The target is ribosome-binding factor A from a candidate division Zixibacteria bacterium.

Target sequence: MREFSRKDRLSDQIKRETADILQNVLKDPRIGFVTITDVELTNDLRYAKIFYSVLGDESEKAQTGKALSNSLGVIQSELARRLNIRKAPLISFHLDTSAEYGAKMEKLFKKIEEERNERDDEGNSSRE

Starting minibinder sequence: SSHIRLFRRLVRLLRFALENPNISIEIYKEVIKLVLDFMKDFAKHHPKYRKYYEEIKKLMDEAKKDDPESLRKVLRKIYKLIKKVLKELMKQ

The two are predicted to dock like this:
């Protein structure tokens, strides 16, 4: 049995179970429309970072983060029960900002390309 | 993983900026600000990497922000640091 396969399976289970707990157990309107996007589990399986995204503005992101923080103990307990393993990983919630940073990087790529094209008097055909 | 992909993209952005030395100083500042913000957030969730954020912050604090050559030297050092972070992430 390969360690990566067990880690991957547990990560997938944590992702699925956490999503269900948030939607069906916690009944907290402040959690809003949350998507669990990724789980980073340590190799020793003791710690799980749970990444989430929120549909909404900065106020809704802050409200959701506070609600998750306030509910961490309940989520931890319910997750441990559902995983039914001797030592459930300790969880923490992290806002997933990957799409935002990706978009910012793409915007800067375009800005650099646009300025390069404006400054290129030779009309370098090898780049067209 | 998603942050390996994001770090690869950042390395490409930094290289692209360095390959285009005639772009405006404002764009260099925007690229460095993006790296600072990204590394601050990344280090918050991954404390092992906080030293890299602190080093980048120190480099920018010491830079002459109205001098394109100073900012370009900072960007080159940031590029090397981000490549090192990516290499460490790929080894995990």
């Amino acid at each position: 049995m390969r360690e990566f396969s067990r880690k991957d399976r547990l990560s997938d289970q944590i992702k699925r179970e956490t999503a269900d707990i948030l939607q069906n157990v916690l009944k907290d309107p402040r959690i809003g429309f949350v998507t669990i996007t990724d789980v980073e589990l340590t190799n020793d399986l003791r710690y799980a970072k749970i990444f989430y995204s929120v549909l909404g503005d900065e106020s809704e992101k802050a409200q959701t983060g506070k609600a998750l923080s306030n509910s961490l103990g309940v989520i931890q307990s319910e997750l441990a029960r559902r995983l039914n393993i001797r030592k459930a990983p300790l969880i923490s919630f992290h806002l997933d900002t990957s799409a935002e940073y990706g978009a910012k990087m793409e915007k800067l790529f375009k800005k650099i390309e646009e300025e390069r094209n404006e400054r290129d008097d030779e009309g370098n055909s090898s780049r067209e | 993983s998603s942050h390996i992909r994001l770090f690869r993209r950042l390395v490409r952005l930094l290289r692209f900026a360095l390959e285009n030395p005639n772009i405006s100083i404002e764009i260099y500042k925007e690229v460095i600000k993006l790296v600072l913000d990204f590394m601050k957030d990344f280090a918050k969730h991954h404390p092992k990497y906080r030293k890299y954020y602190e080093e980048i912050k120190k480099l920018m604090d010491e830079a002459k922000k109205d001098d394109p050559e100073s900012l370009r030297k900072v960007l080159r050092k940031i590029y090397k640091l981000i490549k090192k972070v990516l290499k460490e992430l790929m080894k995990q």

All structures and binding outcomes described here are computed predictions, and none comes from an experiment.

The substitution F38Y, in helix 2 of the binder, has a neutral predicted effect. Both aromatic rings pack against target Y101, and the added hydroxyl finds no hydrogen-bond partner on the target. Elsewhere, binder R9 loses its packing against target M105. The starting design remains the incumbent.

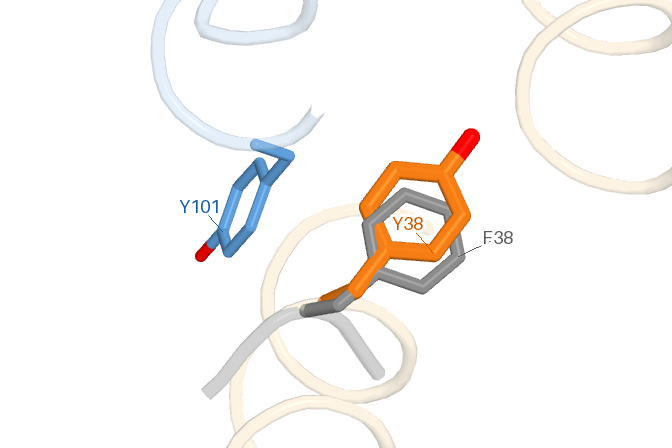
F38Y beside target Y101, with the old side chain in gray, the new one in orange and the target residue in blue. The close-ups each come from a single predicted structure, whose polar contacts are dashed; the text goes by what most predictions agree on, which may be fewer bonds.

For I23L, in the loop between binder helices 1 and 2, the predicted effect is negligible. Leucine has the same size and nonpolar character as isoleucine and rests against the same residue, target I112. The position of the side-chain branch appears to matter little, and I23 is retained.

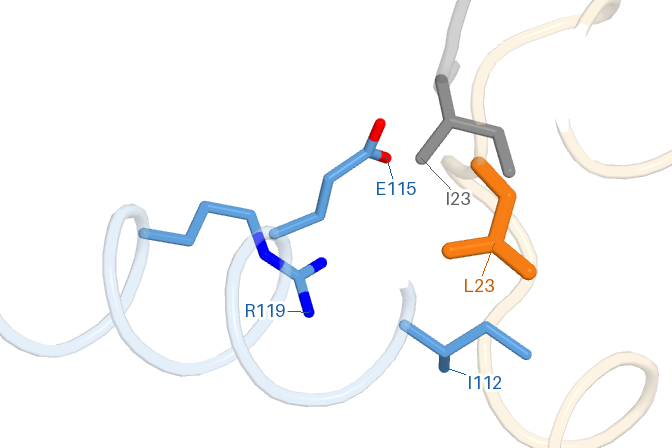
I23L with target I112, E115 and R119.

L10V shortens a side chain in binder helix 1, with no appreciable predicted effect. Valine still reaches target M105, although binder L34 no longer packs against target Y101. The smaller aliphatic group seems sufficient for the methionine contact but offers no advantage, so the incumbent stands.

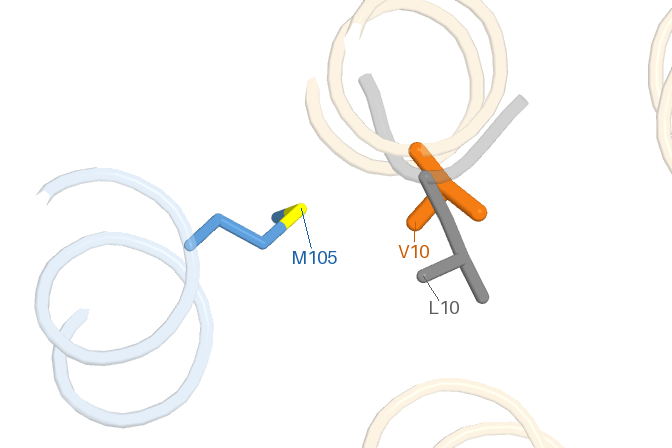
L10V with target M105.

The predicted effect of E30N, in binder helix 2, is neutral. The glutamate lies against target L108 and forms a salt bridge with target K111. The shorter, uncharged asparagine gives up the salt bridge and only grazes L108. This suggests that the ion pair contributes little net stability, as is common when charged groups are also well solvated by water. E30 is kept.

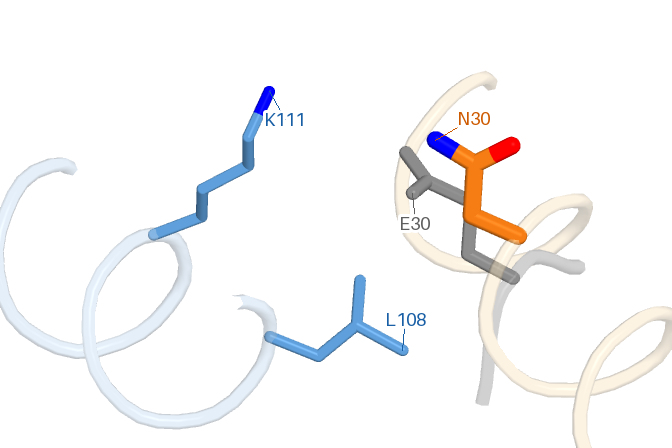
E30N with target L108 and K111.

D41I, further along binder helix 2, leaves predicted binding essentially unchanged. Aspartate both hydrogen-bonds to and packs against target Y101, whereas isoleucine can only pack. The hydrogen bond from the backbone of binder D37 to Y101 also disappears. Nonpolar contact may compensate for the missing polar interactions, but the variant does not displace the incumbent.

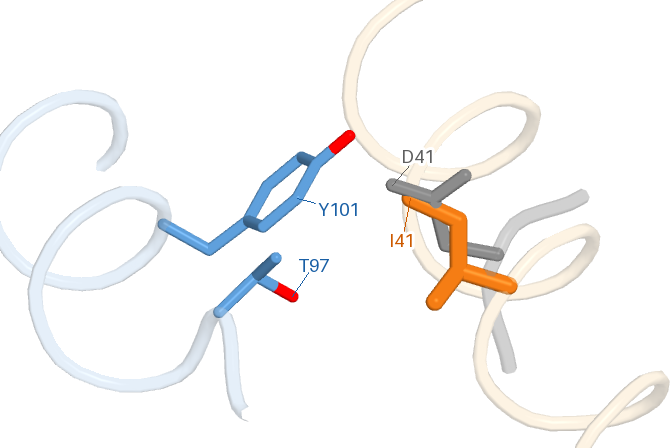
D41I with target T97 and Y101.

H45V, at the end of binder helix 2, has a positive predicted effect. Histidine packs against and hydrogen-bonds to target H94, while its backbone bonds to target K49. Valine keeps that backbone bond and the H94 packing, loses the side-chain hydrogen bond, and gains packing against target K49 and F51. These residues lie on the target's β-strands, where the rings and the aliphatic stem of the lysine offer a largely nonpolar surface. A compact hydrophobic side chain probably fits this surface better than the polar imidazole does. The variant becomes the incumbent, and V45 is carried forward.

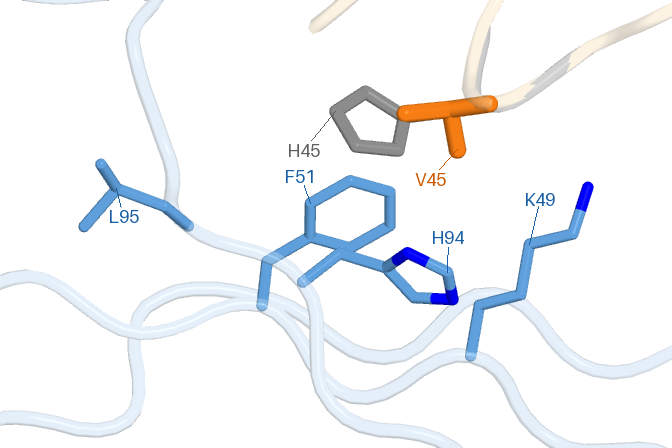
H45V with target K49, F51, H94 and L95.

With V45 in place, N22G in the binder's interhelical loop has a neutral predicted effect. Asparagine packs against target R119 and forms a hydrogen bond to it through its backbone. Glycine loses that bond and keeps only marginal contact, while binder R9 gains packing against target F109. Either the R119 contact is of minor importance or the gain elsewhere offsets its loss. N22 stays.

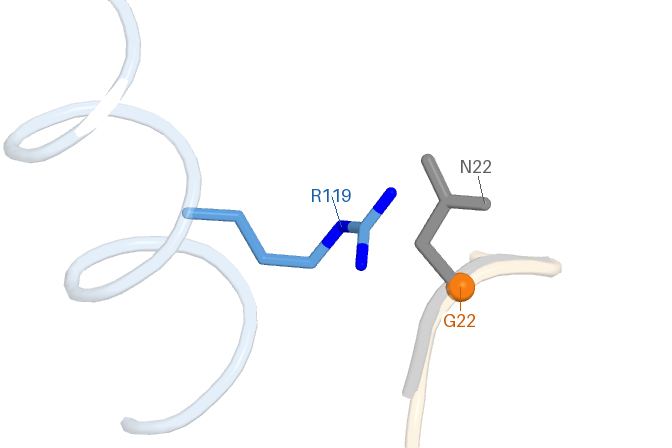
N22G with target R119.

L10V, now made on the V45 background, again has little predicted effect. Valine preserves the contact with target M105, and this time the backbone of binder F38 gains a hydrogen bond to target Y101. The similar outcome on both backgrounds supports the view that either aliphatic residue serves here. The incumbent keeps its leucine.

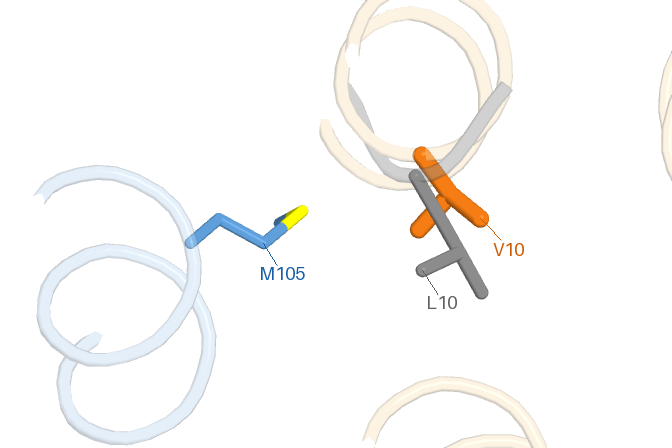
L10V with target M105, on the V45 background.

Near the start of binder helix 2, I27Y is predicted to be neutral. Tyrosine packs against the same target residues as isoleucine: K111, I112 and E115. Around it, binder V31 gains contact with target L108 as binder L34 loses it, binder N20 parts from target I112, and the side chain of binder S24 loses its hydrogen bond to target E115. The larger ring seems to redistribute neighboring contacts without improving the overall fit, and it is not adopted.

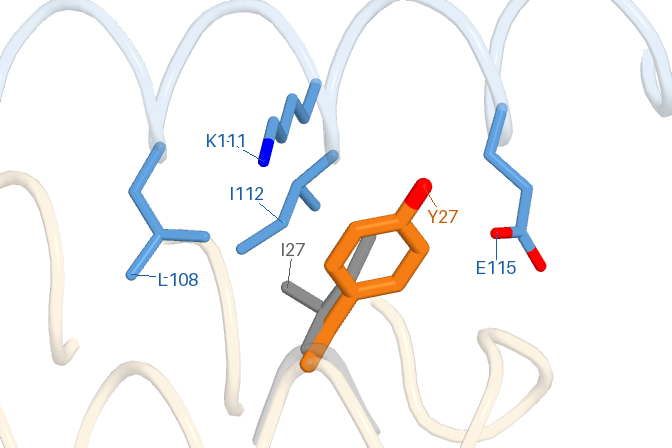
I27Y with target L108, K111, I112 and E115.

The variant E30Q shows no clear predicted effect. Glutamine matches glutamate in length, so it maintains the packing against target L108, and a neutral hydrogen bond replaces the salt bridge to target K111. Binder N20 also loses contact with target R116. Together with E30N, this indicates that a negative charge is dispensable at position 30. The incumbent is unchanged.

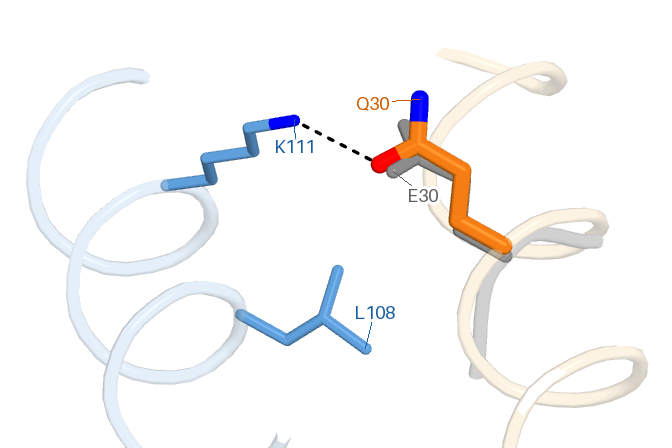
E30Q with target L108 and K111.

Lengthening an acidic side chain in binder helix 2 by D37E has a neutral predicted effect. Glutamate reaches target K104 and forms a salt bridge, but it no longer packs against target Y101 as aspartate does. The backbone hydrogen bond to Y101 persists. The new ion pair may simply balance the lost packing, and D37 is retained.

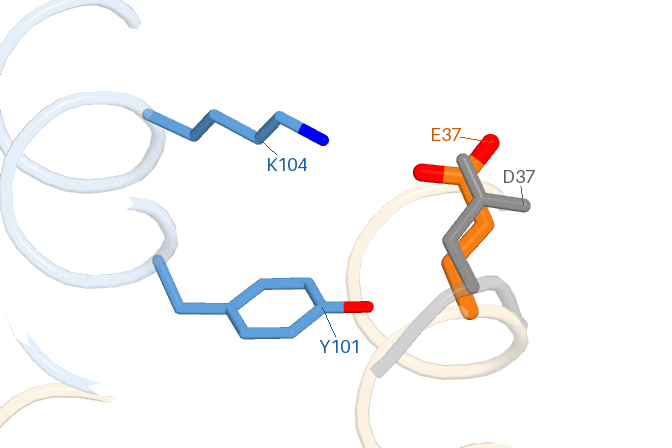
D37E with target Y101 and K104.

For L34W, in the middle of binder helix 2, the predicted effect is negligible. Leucine already contacts a broad stretch of the target helix, comprising Y101, K104, M105 and L108. Tryptophan covers the same residues and adds a hydrogen bond to the backbone of Y101, while binder E30 gains packing against target K111. The site evidently has room for an indole, but the contacts do not explain why these additions bring no benefit. L34 remains in the incumbent.

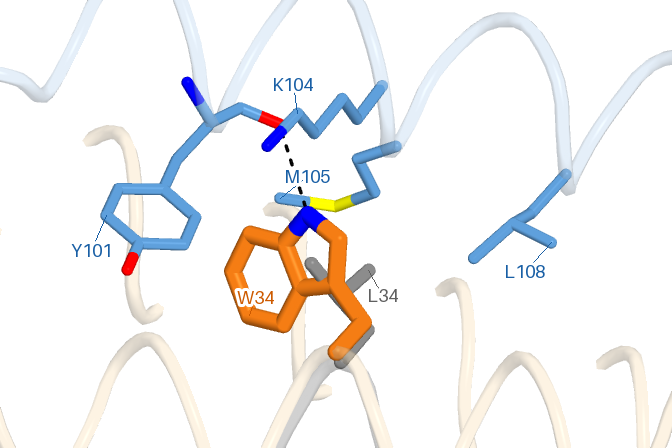
L34W with target Y101, K104, M105 and L108.

F16R places a charge in binder helix 1, and the predicted effect is neutral. In the incumbent, phenylalanine lies across target F109, I112, E113 and R116. Arginine keeps only the E113 contact, adding a salt bridge there, and brings its positive charge close to that of R116. Binder N20 also loses its packing against target I112. The salt bridge might offset some of the lost hydrophobic contact and the repulsion, but there is no net gain and F16 is kept.

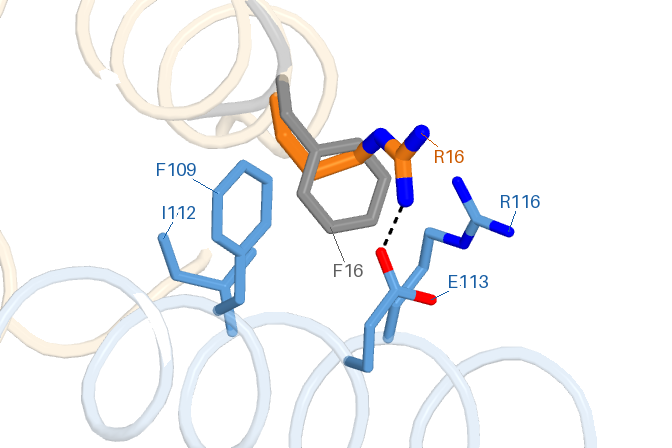
F16R with target F109, I112, E113 and R116.

Predicted binding is little affected by L6M, early in binder helix 1. Leucine packs against target S98 and M105. The unbranched, flexible methionine keeps S98 but contacts target Y101 in place of M105, and binder L34 loses its own contact with Y101. This looks like an even exchange of nonpolar partners, and the incumbent stands.

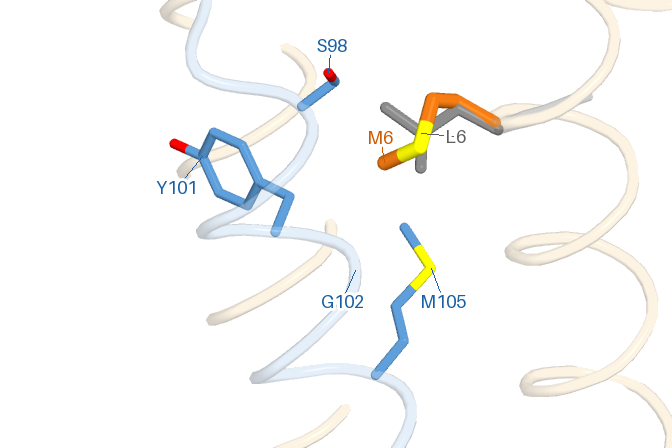
L6M with target S98, Y101, G102 and M105.

Repeated on the V45 background, I23L has a neutral predicted effect. Here the binder's isoleucine touches target E115 as well as I112, whereas leucine touches only I112. Binder N20 also loses contact with target R116. The I112 contact common to both residues appears to be adequate for this loop position, and I23 again stays.

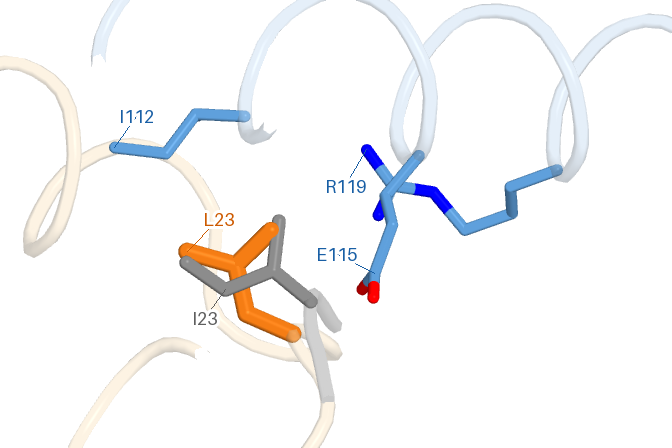
I23L with target I112, E115 and R119, on the V45 background.

The predicted effect of H46Y, in the loop just after binder helix 2, is positive. Histidine hydrogen-bonds to target E40. Tyrosine also makes a hydrogen bond to E40, and it additionally packs against target K49. A phenol suits this pair of strand residues because its hydroxyl can donate to a carboxylate while its ring lies along the methylene groups of a lysine. Added packing with no sacrifice of the polar contact is the likely source of the gain. The variant, carrying both V45 and Y46, becomes the incumbent.

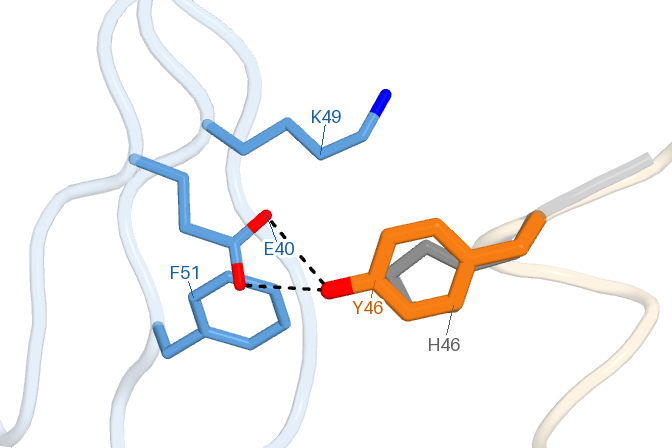
H46Y with target E40, K49 and F51.

On this background, F16E in binder helix 1 has no appreciable predicted effect. Glutamate stays in contact with target F109 but gives up the phenylalanine's packing against target I112, E113 and R116. Binder N20 and L34 lose their contacts with target I112 and Y101, respectively, and the backbone of binder N22 no longer bonds to target R119. The contacts do not account for so mild an outcome. Since arginine is also tolerated, position 16 seems to matter less than its broad footprint implies. F16 is retained.

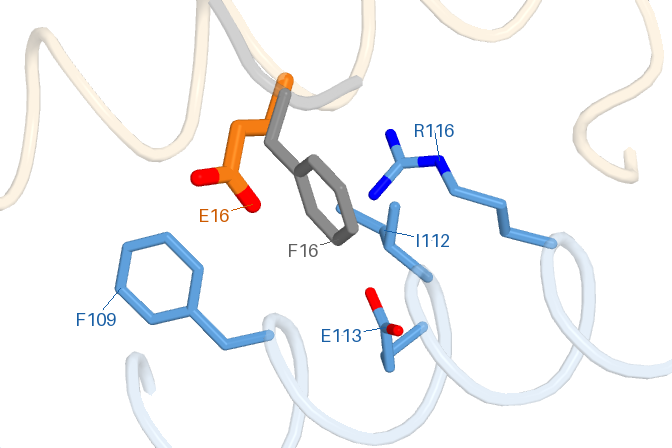
F16E with target F109, I112, E113 and R116.

R9V, also in binder helix 1, yields a neutral predicted effect. In the current incumbent, arginine packs against target G102 and hydrogen-bonds to its backbone. Valine loses these interactions and packs against target M105 instead. The arginine has different partners in different models, including a salt bridge to target E106 in the starting design, which suggests that it is not a fixed anchor. The substitution is not carried forward.

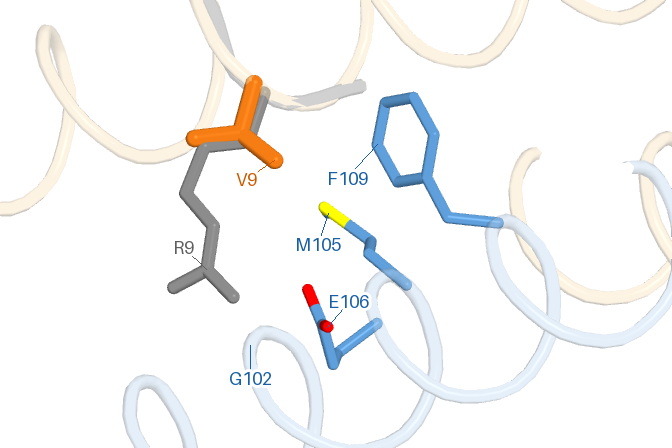
R9V with target G102, M105, E106 and F109.

The best design overall is H45V/H46Y. Its predicted binding is much better than that of the starting design, and its interface is modelled with confidence.

Final sequence: SSHIRLFRRLVRLLRFALENPNISIEIYKEVIKLVLDFMKDFAKVYPKYRKYYEEIKKLMDEAKKDDPESLRKVLRKIYKLIKKVLKELMKQ

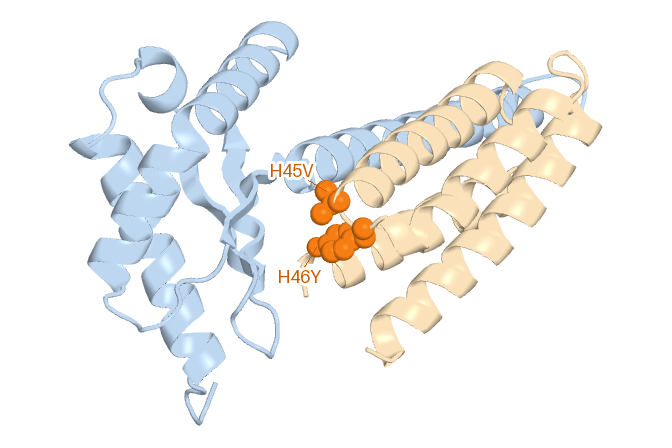
The final complex, with the target in pale blue, the binder in pale orange and the side chains that differ from the start shown as orange spheres.

The predictions favor a binder that covers the nonpolar face of the target helix running from Y101 through M105, L108 and F109 to I112, and that also packs against the target's strands. Binder L6, L10, L13, F16, I23, I27, L34 and F38 form the hydrophobic contact with the helix. Aliphatic or aromatic residues suit these positions, although the similar or larger ones tried bring no gain, position 16 tolerates either charge, and L13 is untested. At the margins, binder N22, S24, E30, D37 and D41 supply polar contacts to target R119, E115, K111 and Y101, and those that are varied prove replaceable.

The clearest predicted preferences lie at the strands. Position 45 favors a compact hydrophobic side chain, here valine, against target K49, F51 and H94. Position 46 favors an aromatic hydrogen-bond donor, here tyrosine, that bonds to target E40 while packing against K49. Histidine is the less favorable choice at both. No substitution tried is clearly harmful, but the predictions give no reason to add bulk where the helix is already covered or to trade packing for salt bridges. They favor extending nonpolar contact over the strands while preserving the hydrogen bond to E40.